Client: The target is a barstar (barnase inhibitor) domain-containing protein from Actinomycetes.

Target sequence: MSEREYFACLGRRPGMFVGTASSFHQLTAFLTGYDQHAMRHGGQGLTGWHEWLVGGRGRSCNHAWPGQVLHIALPEGWNNIADLPPKDEKHAIKVLFQLLDEFAAEREASPGAQNSD

Starting nanobody, numbered sequentially: QVQLVETGGGLVQPGGSLRLSCTASGFLFFIYRMHWVRQAPGKGLEWLSSINGYGNDISYADSVKGRFTISRDNAKNTLYLQMNSLQPDDTAVYFCARESRLTHGGYLAYWGQGTQVTVSS

A model of the two together, with the target as the first chain:
Amino acid sequence: MSEREYFACLGRRPGMFVGTASSFHQLTAFLTGYDQHAMRHGGQGLTGWHEWLVGGRGRSCNHAWPGQVLHIALPEGWNNIADLPPKDEKHAIKVLFQLLDEFAAEREASPGAQNSD
Amino acid sequence: QVQLVETGGGLVQPGGSLRLSCTASGFLFFIYRMHWVRQAPGKGLEWLSSINGYGNDISYADSVKGRFTISRDNAKNTLYLQMNSLQPDDTAVYFCARESRLTHGGYLAYWGQGTQVTVSS
């Protein structure tokens, strides 16, 4: 199973991975743990993901990657990443998995020399 | 699955105007910096303009500054190039291109097929 296929499975059935009531905060915590495990074991994990979310030259914000996803999904802003209004949370989760799929696709298409910063 | 399709090219007289469109599909258009590049007959590629995902960071080559205007409509997944005061030297195939987010320095990984612009009497 490719990383892209894995992210698609997670997005389609998040309750199978993080319990019955999946929140944005729970899913980003799960993905952070996924990345930490991969880093300890020589896996690719989310290598390059933060930089990809920031989009190169205009990096003035120092938020961790869950905040970068929320900048894209909720450009009007948010108050508490752990307690989003239900409509905003549904949208943020949708955008999270759209971005993961796009990142994974671009990473798969690129030469391996591009994986380290 | 990534597709970029340019339209709006054609024959125009010197001093005329054209508006090119580039319709994107198969990717999240709104997060990518997009570019216009042209190739005149028998010449190399010439970069013209770029615009970031939100449309608030725009650059032009000196050769087209003041005459060409890049814009985008993220709801329609479409990039535009408004070309005014066209001269015979603007005759070329015009391409839109998507910048990679994984590399530094603006690598253009995906290109459209191009649209022909001919400026002549």

Consultant: The structures and binding effects here, however plausible, are computed rather than measured.

Client: Tell me if phenylalanine in place of the binder's Leu102 compromises binding.

Consultant: It doesn't; it is predicted to strengthen it. This CDR3 leucine rests against the target's Trp52, Glu106 and Arg107. Phenylalanine also reaches target Gly48 and Phe103, so its ring probably fills the space between helices better. This becomes the working design.

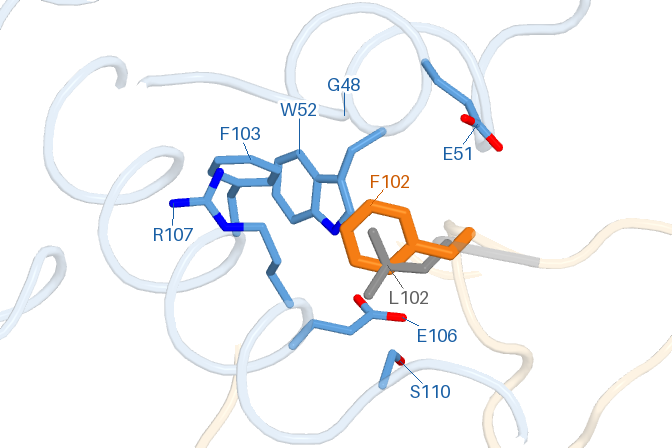
Phenylalanine (orange) in place of Leu102 (gray), with target residues including Trp52, Phe103 and Arg107 in blue. Each close-up shows one of several predicted models, with close polar atoms joined by dashes; only those that persist from model to model count as bonds in the text.

Client: With proline in place of Tyr54 and lysine in place of Arg101, would the binder lose grip?

Consultant: No, its predicted grip tightens, and both are kept. In CDR2, tyrosine only grazes the target and proline makes no lasting contact. In CDR3, lysine retains arginine's hydrogen bonds to the backbone of target Trp52 and Leu53, adds one to Gly55, and packs against all three. Its amino group may suit these carbonyls at a helix end, though this step cannot separate the substitutions.

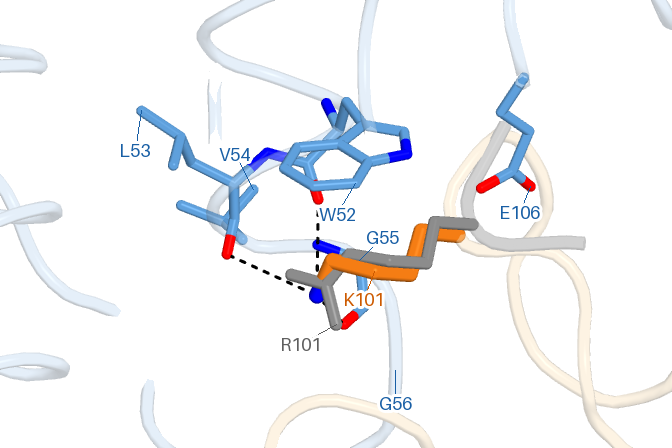
Lysine in place of Arg101, with target Trp52, Leu53 and Gly55.

Client: Would aspartate in place of Asn56 help or hurt the interaction?

Consultant: Help, by prediction, so it stays. The CDR2 asparagine has no stable partner, whereas aspartate forms a salt bridge with target Arg59. That apparently outweighs losing the bridge from binder Arg98 to target Glu102.

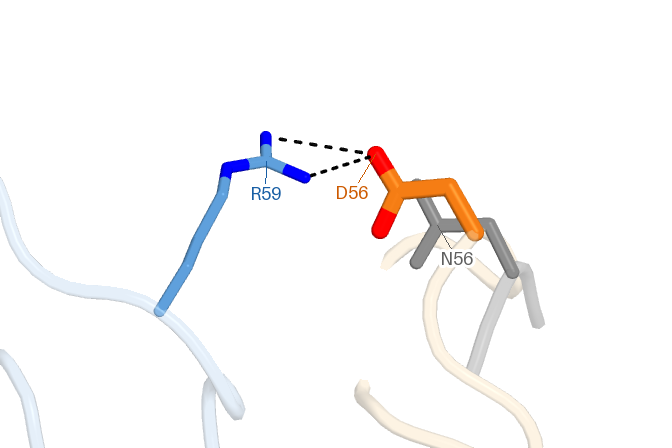
Aspartate in place of Asn56, with target Arg59.

Client: Would you expect tyrosine in place of Pro54, glycine in place of Glu99, serine in place of Thr103 and glycine in place of His104 to loosen the hold?

Consultant: No, the modelled hold tightens, and all four enter the working design. Tyrosine bonds backbone to backbone with target Arg57 and lies against Gly58 and Arg59. Serine hydrogen-bonds to target Glu51, which threonine only brushes, and the glycines remove marginal contacts. Binder Ile31 trades target Leu99 for Arg57 and Ile72, binder Arg33 gains a backbone bond to target Gly56, and binder Tyr32 loses its bond to target Glu106. No single substitution can take the credit.

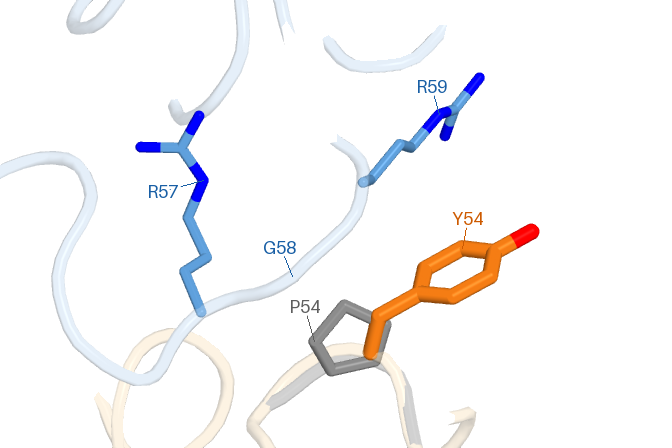
Tyrosine in place of Pro54, the old binder overlaid on the new pose, with target Arg57, Gly58 and Arg59.

Client: Tell me if isoleucine in place of Phe27, asparagine in place of Gly53, glutamine in place of Tyr54 and methionine in place of Ser100 compromise binding.

Consultant: Yes, predicted binding is severely compromised. Binder positions 53 and 54 lose their backbone bonds to the target's Gly56–Arg57 loop, and methionine merely leans on target Glu106, where serine hydrogen-bonds. Position 27 stays peripheral. Any of the losses could matter, and the set is dropped.

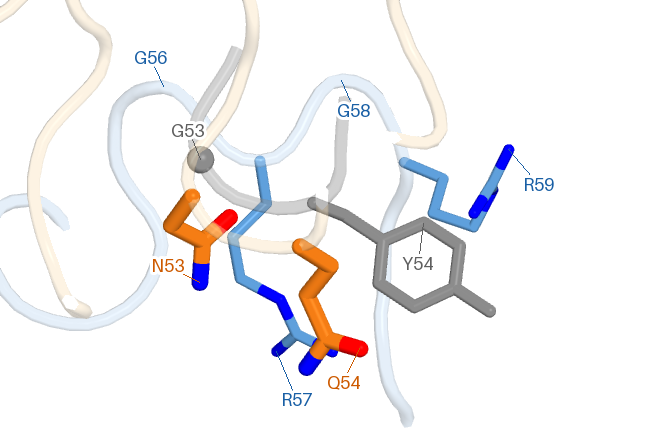
Glutamine in place of Tyr54 and asparagine in place of Gly53, with target Gly56 through Arg59.

Client: With glutamate in place of Ile31, histidine in place of Tyr32, asparagine in place of Arg33 and methionine in place of Ser100, would the binder lose grip?

Consultant: Yes, its computed grip loosens greatly, so none is kept. No reliable pose emerges to explain it. The original residues pack on target Trp52 and Ile72 and bond to Glu102, Gly56 and Glu106; putting a charge in isoleucine's largely hydrophobic spot is one possible cause.

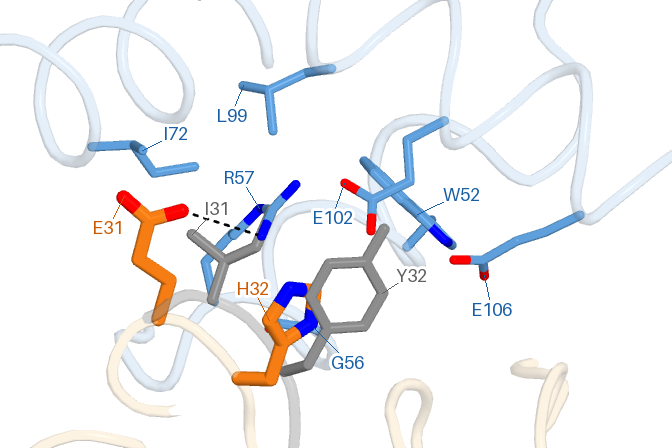
Glutamate in place of Ile31 and histidine in place of Tyr32, with target Trp52, Ile72 and Glu102.

Client: Would asparagine in place of Lys101 help or hurt?

Consultant: Hurt, and badly, in the prediction. Asparagine keeps the bond to target Trp52's backbone but loses the one to Gly55, along with the packing on Leu53. Binder Arg33 also lets go of target Gly56. A short, neutral amide probably cannot serve these carbonyls as well, so lysine stays.

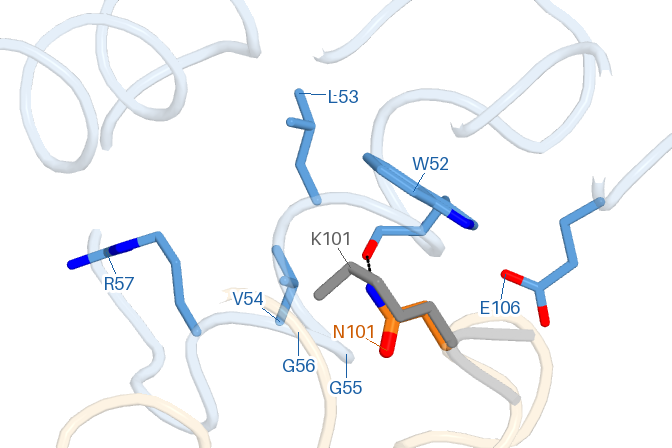
Asparagine in place of Lys101, with target Trp52, Gly55 and Gly56.

Client: Would you expect glutamine in place of Asn52, tryptophan in place of Lys101, and arginines in place of Phe102 and Ser103 to loosen the hold?

Consultant: Yes, the predicted hold loosens sharply, and the working design stands. The original residues engage target Arg57, Trp52 and Glu51, among others. The variant cannot be placed with confidence, so crowding by larger side chains is only a guess.

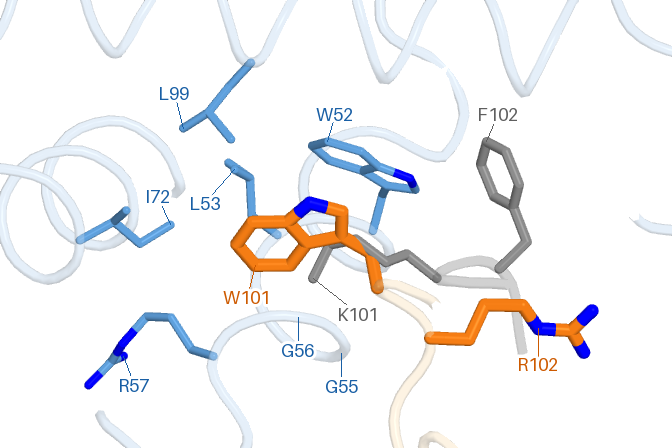
Tryptophan in place of Lys101 and arginine in place of Phe102, with target Trp52, Leu53 and Gly55.

Client: Tell me if tyrosine in place of Phe102 compromises binding.

Consultant: Yes, binding is predicted to weaken, so phenylalanine remains. Tyrosine still meets target Trp52, Glu106 and Arg107 but loses Gly48 and Phe103. Its hydroxyl may keep the ring from settling as deeply.

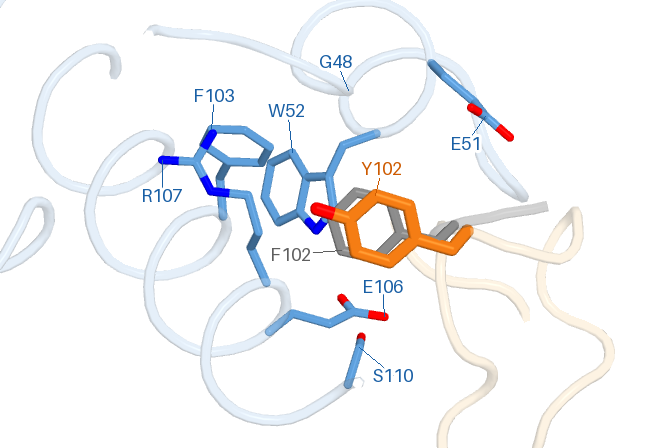
Tyrosine in place of Phe102, with target Gly48, Trp52 and Phe103.

Client: If the variant with arginine in place of Lys101 were made, would it lose grip?

Consultant: Yes, its expected grip would be far looser. Arginine bonds to the backbone of target Trp52 and Leu53 but not Gly55. As with asparagine, binder Ile31 and Arg33 lose their contacts with the target loop, and a regained salt bridge from binder Asp56 to target Arg59 does not compensate. Charge alone seems insufficient, and lysine is retained.

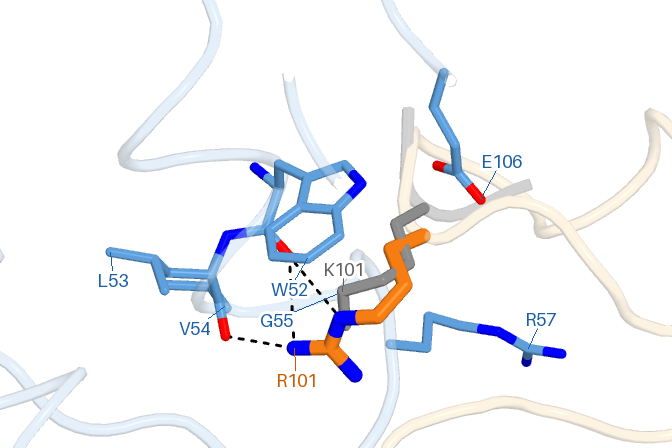
Arginine in place of Lys101, with target Trp52, Leu53 and Gly55.

Client: Would lysine in place of Arg33 help or hurt?

Consultant: Neither, really, as modelled. Both CDR1 residues sit against target Gly56 and bond to it through the backbone, which probably explains the tolerance. The working design keeps arginine.

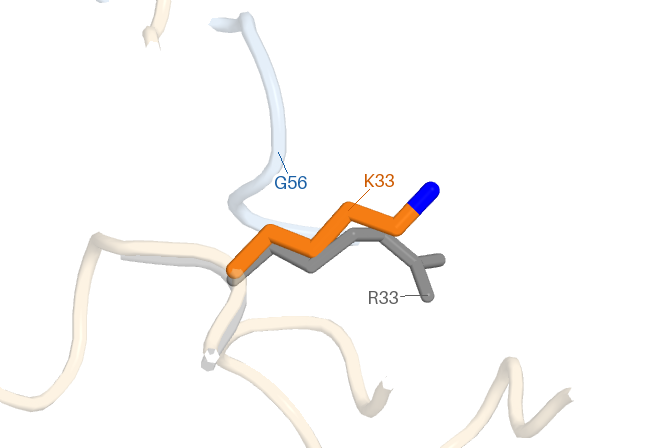
Lysine in place of Arg33, with target Gly56.

Client: Would you expect aspartate in place of Phe27 to loosen the hold?

Consultant: No, the predicted hold is about the same. Phenylalanine skims target Glu102 and aspartate skims Gln98, suggesting that this CDR1 side chain contributes little. Target Glu102 loses a bond to binder Leu28 but gains a salt bridge with binder Arg98. The substitution is not adopted.

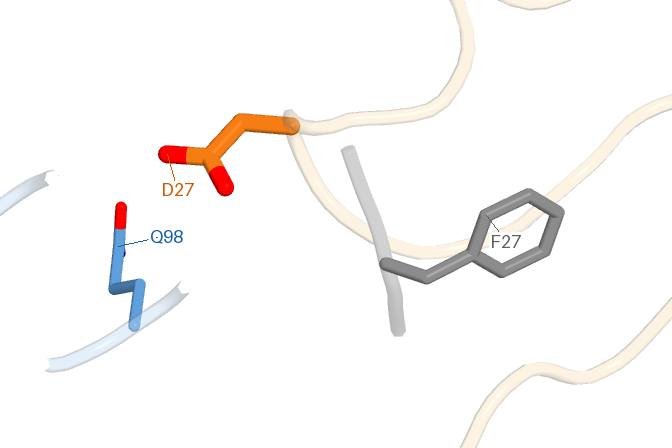
Aspartate in place of Phe27, the old binder overlaid on the new pose, with target Gln98.

Client: Tell me if alanine in place of Gly53 compromises binding.

Consultant: Yes, computed binding suffers heavily, so glycine stays. Glycine bonds to the backbones of target Gly56 and Arg57, while alanine keeps only the first bond. Binder Ile31 and Arg33 also lose touch with that loop. Even a methyl group seems to obstruct the close approach.

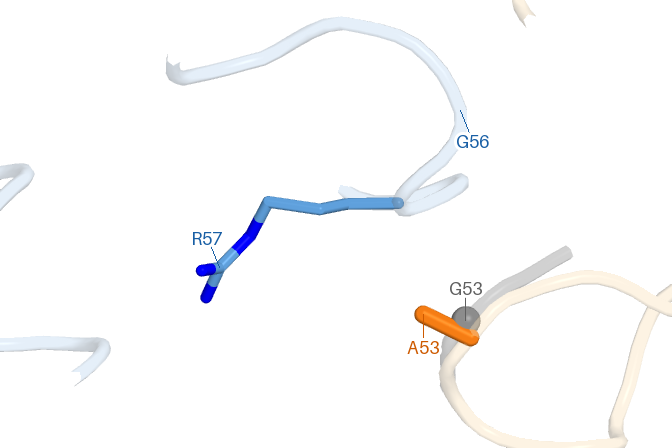
Alanine in place of Gly53, with target Gly56 and Arg57.

Client: With histidine in place of Asp56, would the binder lose grip?

Consultant: Yes, its predicted grip loosens drastically, with no dependable pose. Aspartate stays, although in the working design it only grazes target Gly58, so the contacts don't explain this. Its negative charge near target Arg57 and Arg59 may matter.

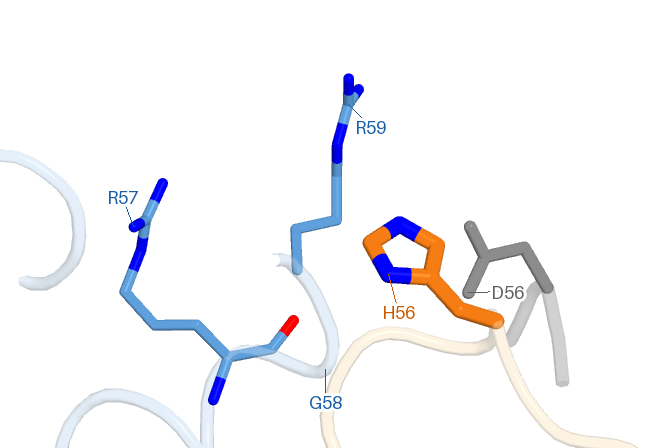
Histidine in place of Asp56, with target Arg57, Gly58 and Arg59.

Client: Would asparagine in place of Phe27, alanine in place of Gly53, histidine in place of Phe102 and phenylalanine in place of Tyr107 help or hurt?

Consultant: Hurt greatly, by prediction, and none is carried forward. There is no trustworthy pose to inspect. Binder positions 27 and 107 have little or no contact to lose, while histidine makes the well-packed ring at 102 more polar. The alanine is very damaging alone and might suffice.

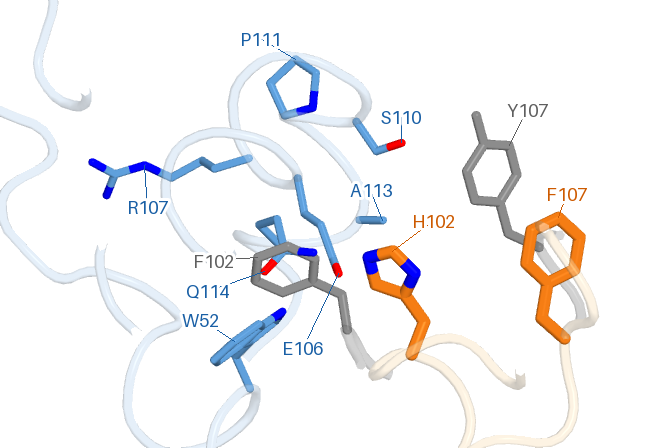
Histidine in place of Phe102 and phenylalanine in place of Tyr107, with target Trp52, Glu106 and Arg107.

Client: Would you expect tryptophan in place of Phe102 to loosen the hold?

Consultant: Yes, the modelled hold loosens, so it is set aside. Tryptophan preserves most of phenylalanine's contacts but loses target Gly48. The larger ring presumably fits less snugly.

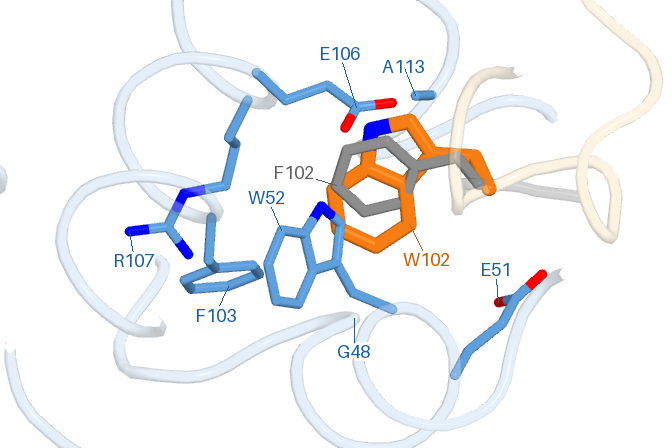
Tryptophan in place of Phe102, with target Gly48, Trp52 and Phe103.

Client: Which design is best overall?

Consultant: The working design from the fourth step, predicted to bind far better than the start. It carries Asp56, Gly99, Lys101, Phe102, Ser103 and Gly104, with the original Tyr54 restored.

Final sequence: QVQLVETGGGLVQPGGSLRLSCTASGFLFFIYRMHWVRQAPGKGLEWLSSINGYGDDISYADSVKGRFTISRDNAKNTLYLQMNSLQPDDTAVYFCARGSKFSGGGYLAYWGQGTQVTVSS

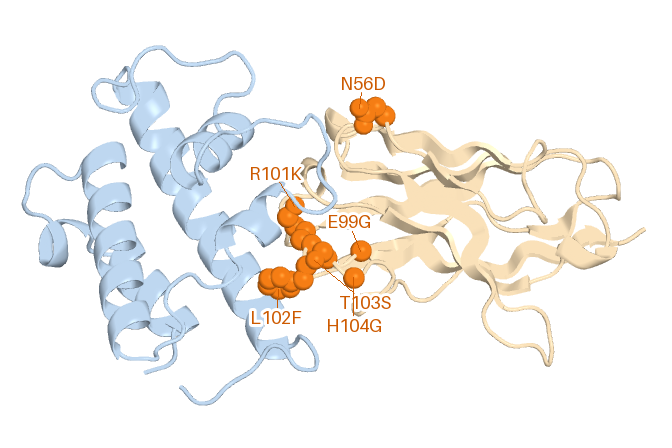
The final complex, with the target pale blue, the binder pale orange and side chains that differ from the start as orange spheres.

Client: What does this target want from a binder?

Consultant: The predictions favor two CDR3 anchors: lysine at 101, bonding to the backbone of target Trp52 and Gly55, and phenylalanine at 102, packed against target Gly48, Trp52 and Phe103. Flanking serines at 100 and 103 bond to target Glu106 and Glu51, while binder Leu28, Phe30 and Ile31 supply hydrophobic packing, though none of these is tested alone.

They also favor close backbone pairing of binder positions 33, 53 and 54 with the target's Gly56–Arg57 loop, with glycine at binder position 53 and aspartate nearby at 56. The binder tolerates aspartate at 27 and lysine at 33. The predictions argue against added bulk at 53, histidine at 56, arginine or asparagine at 101, and a larger or more polar ring at 102.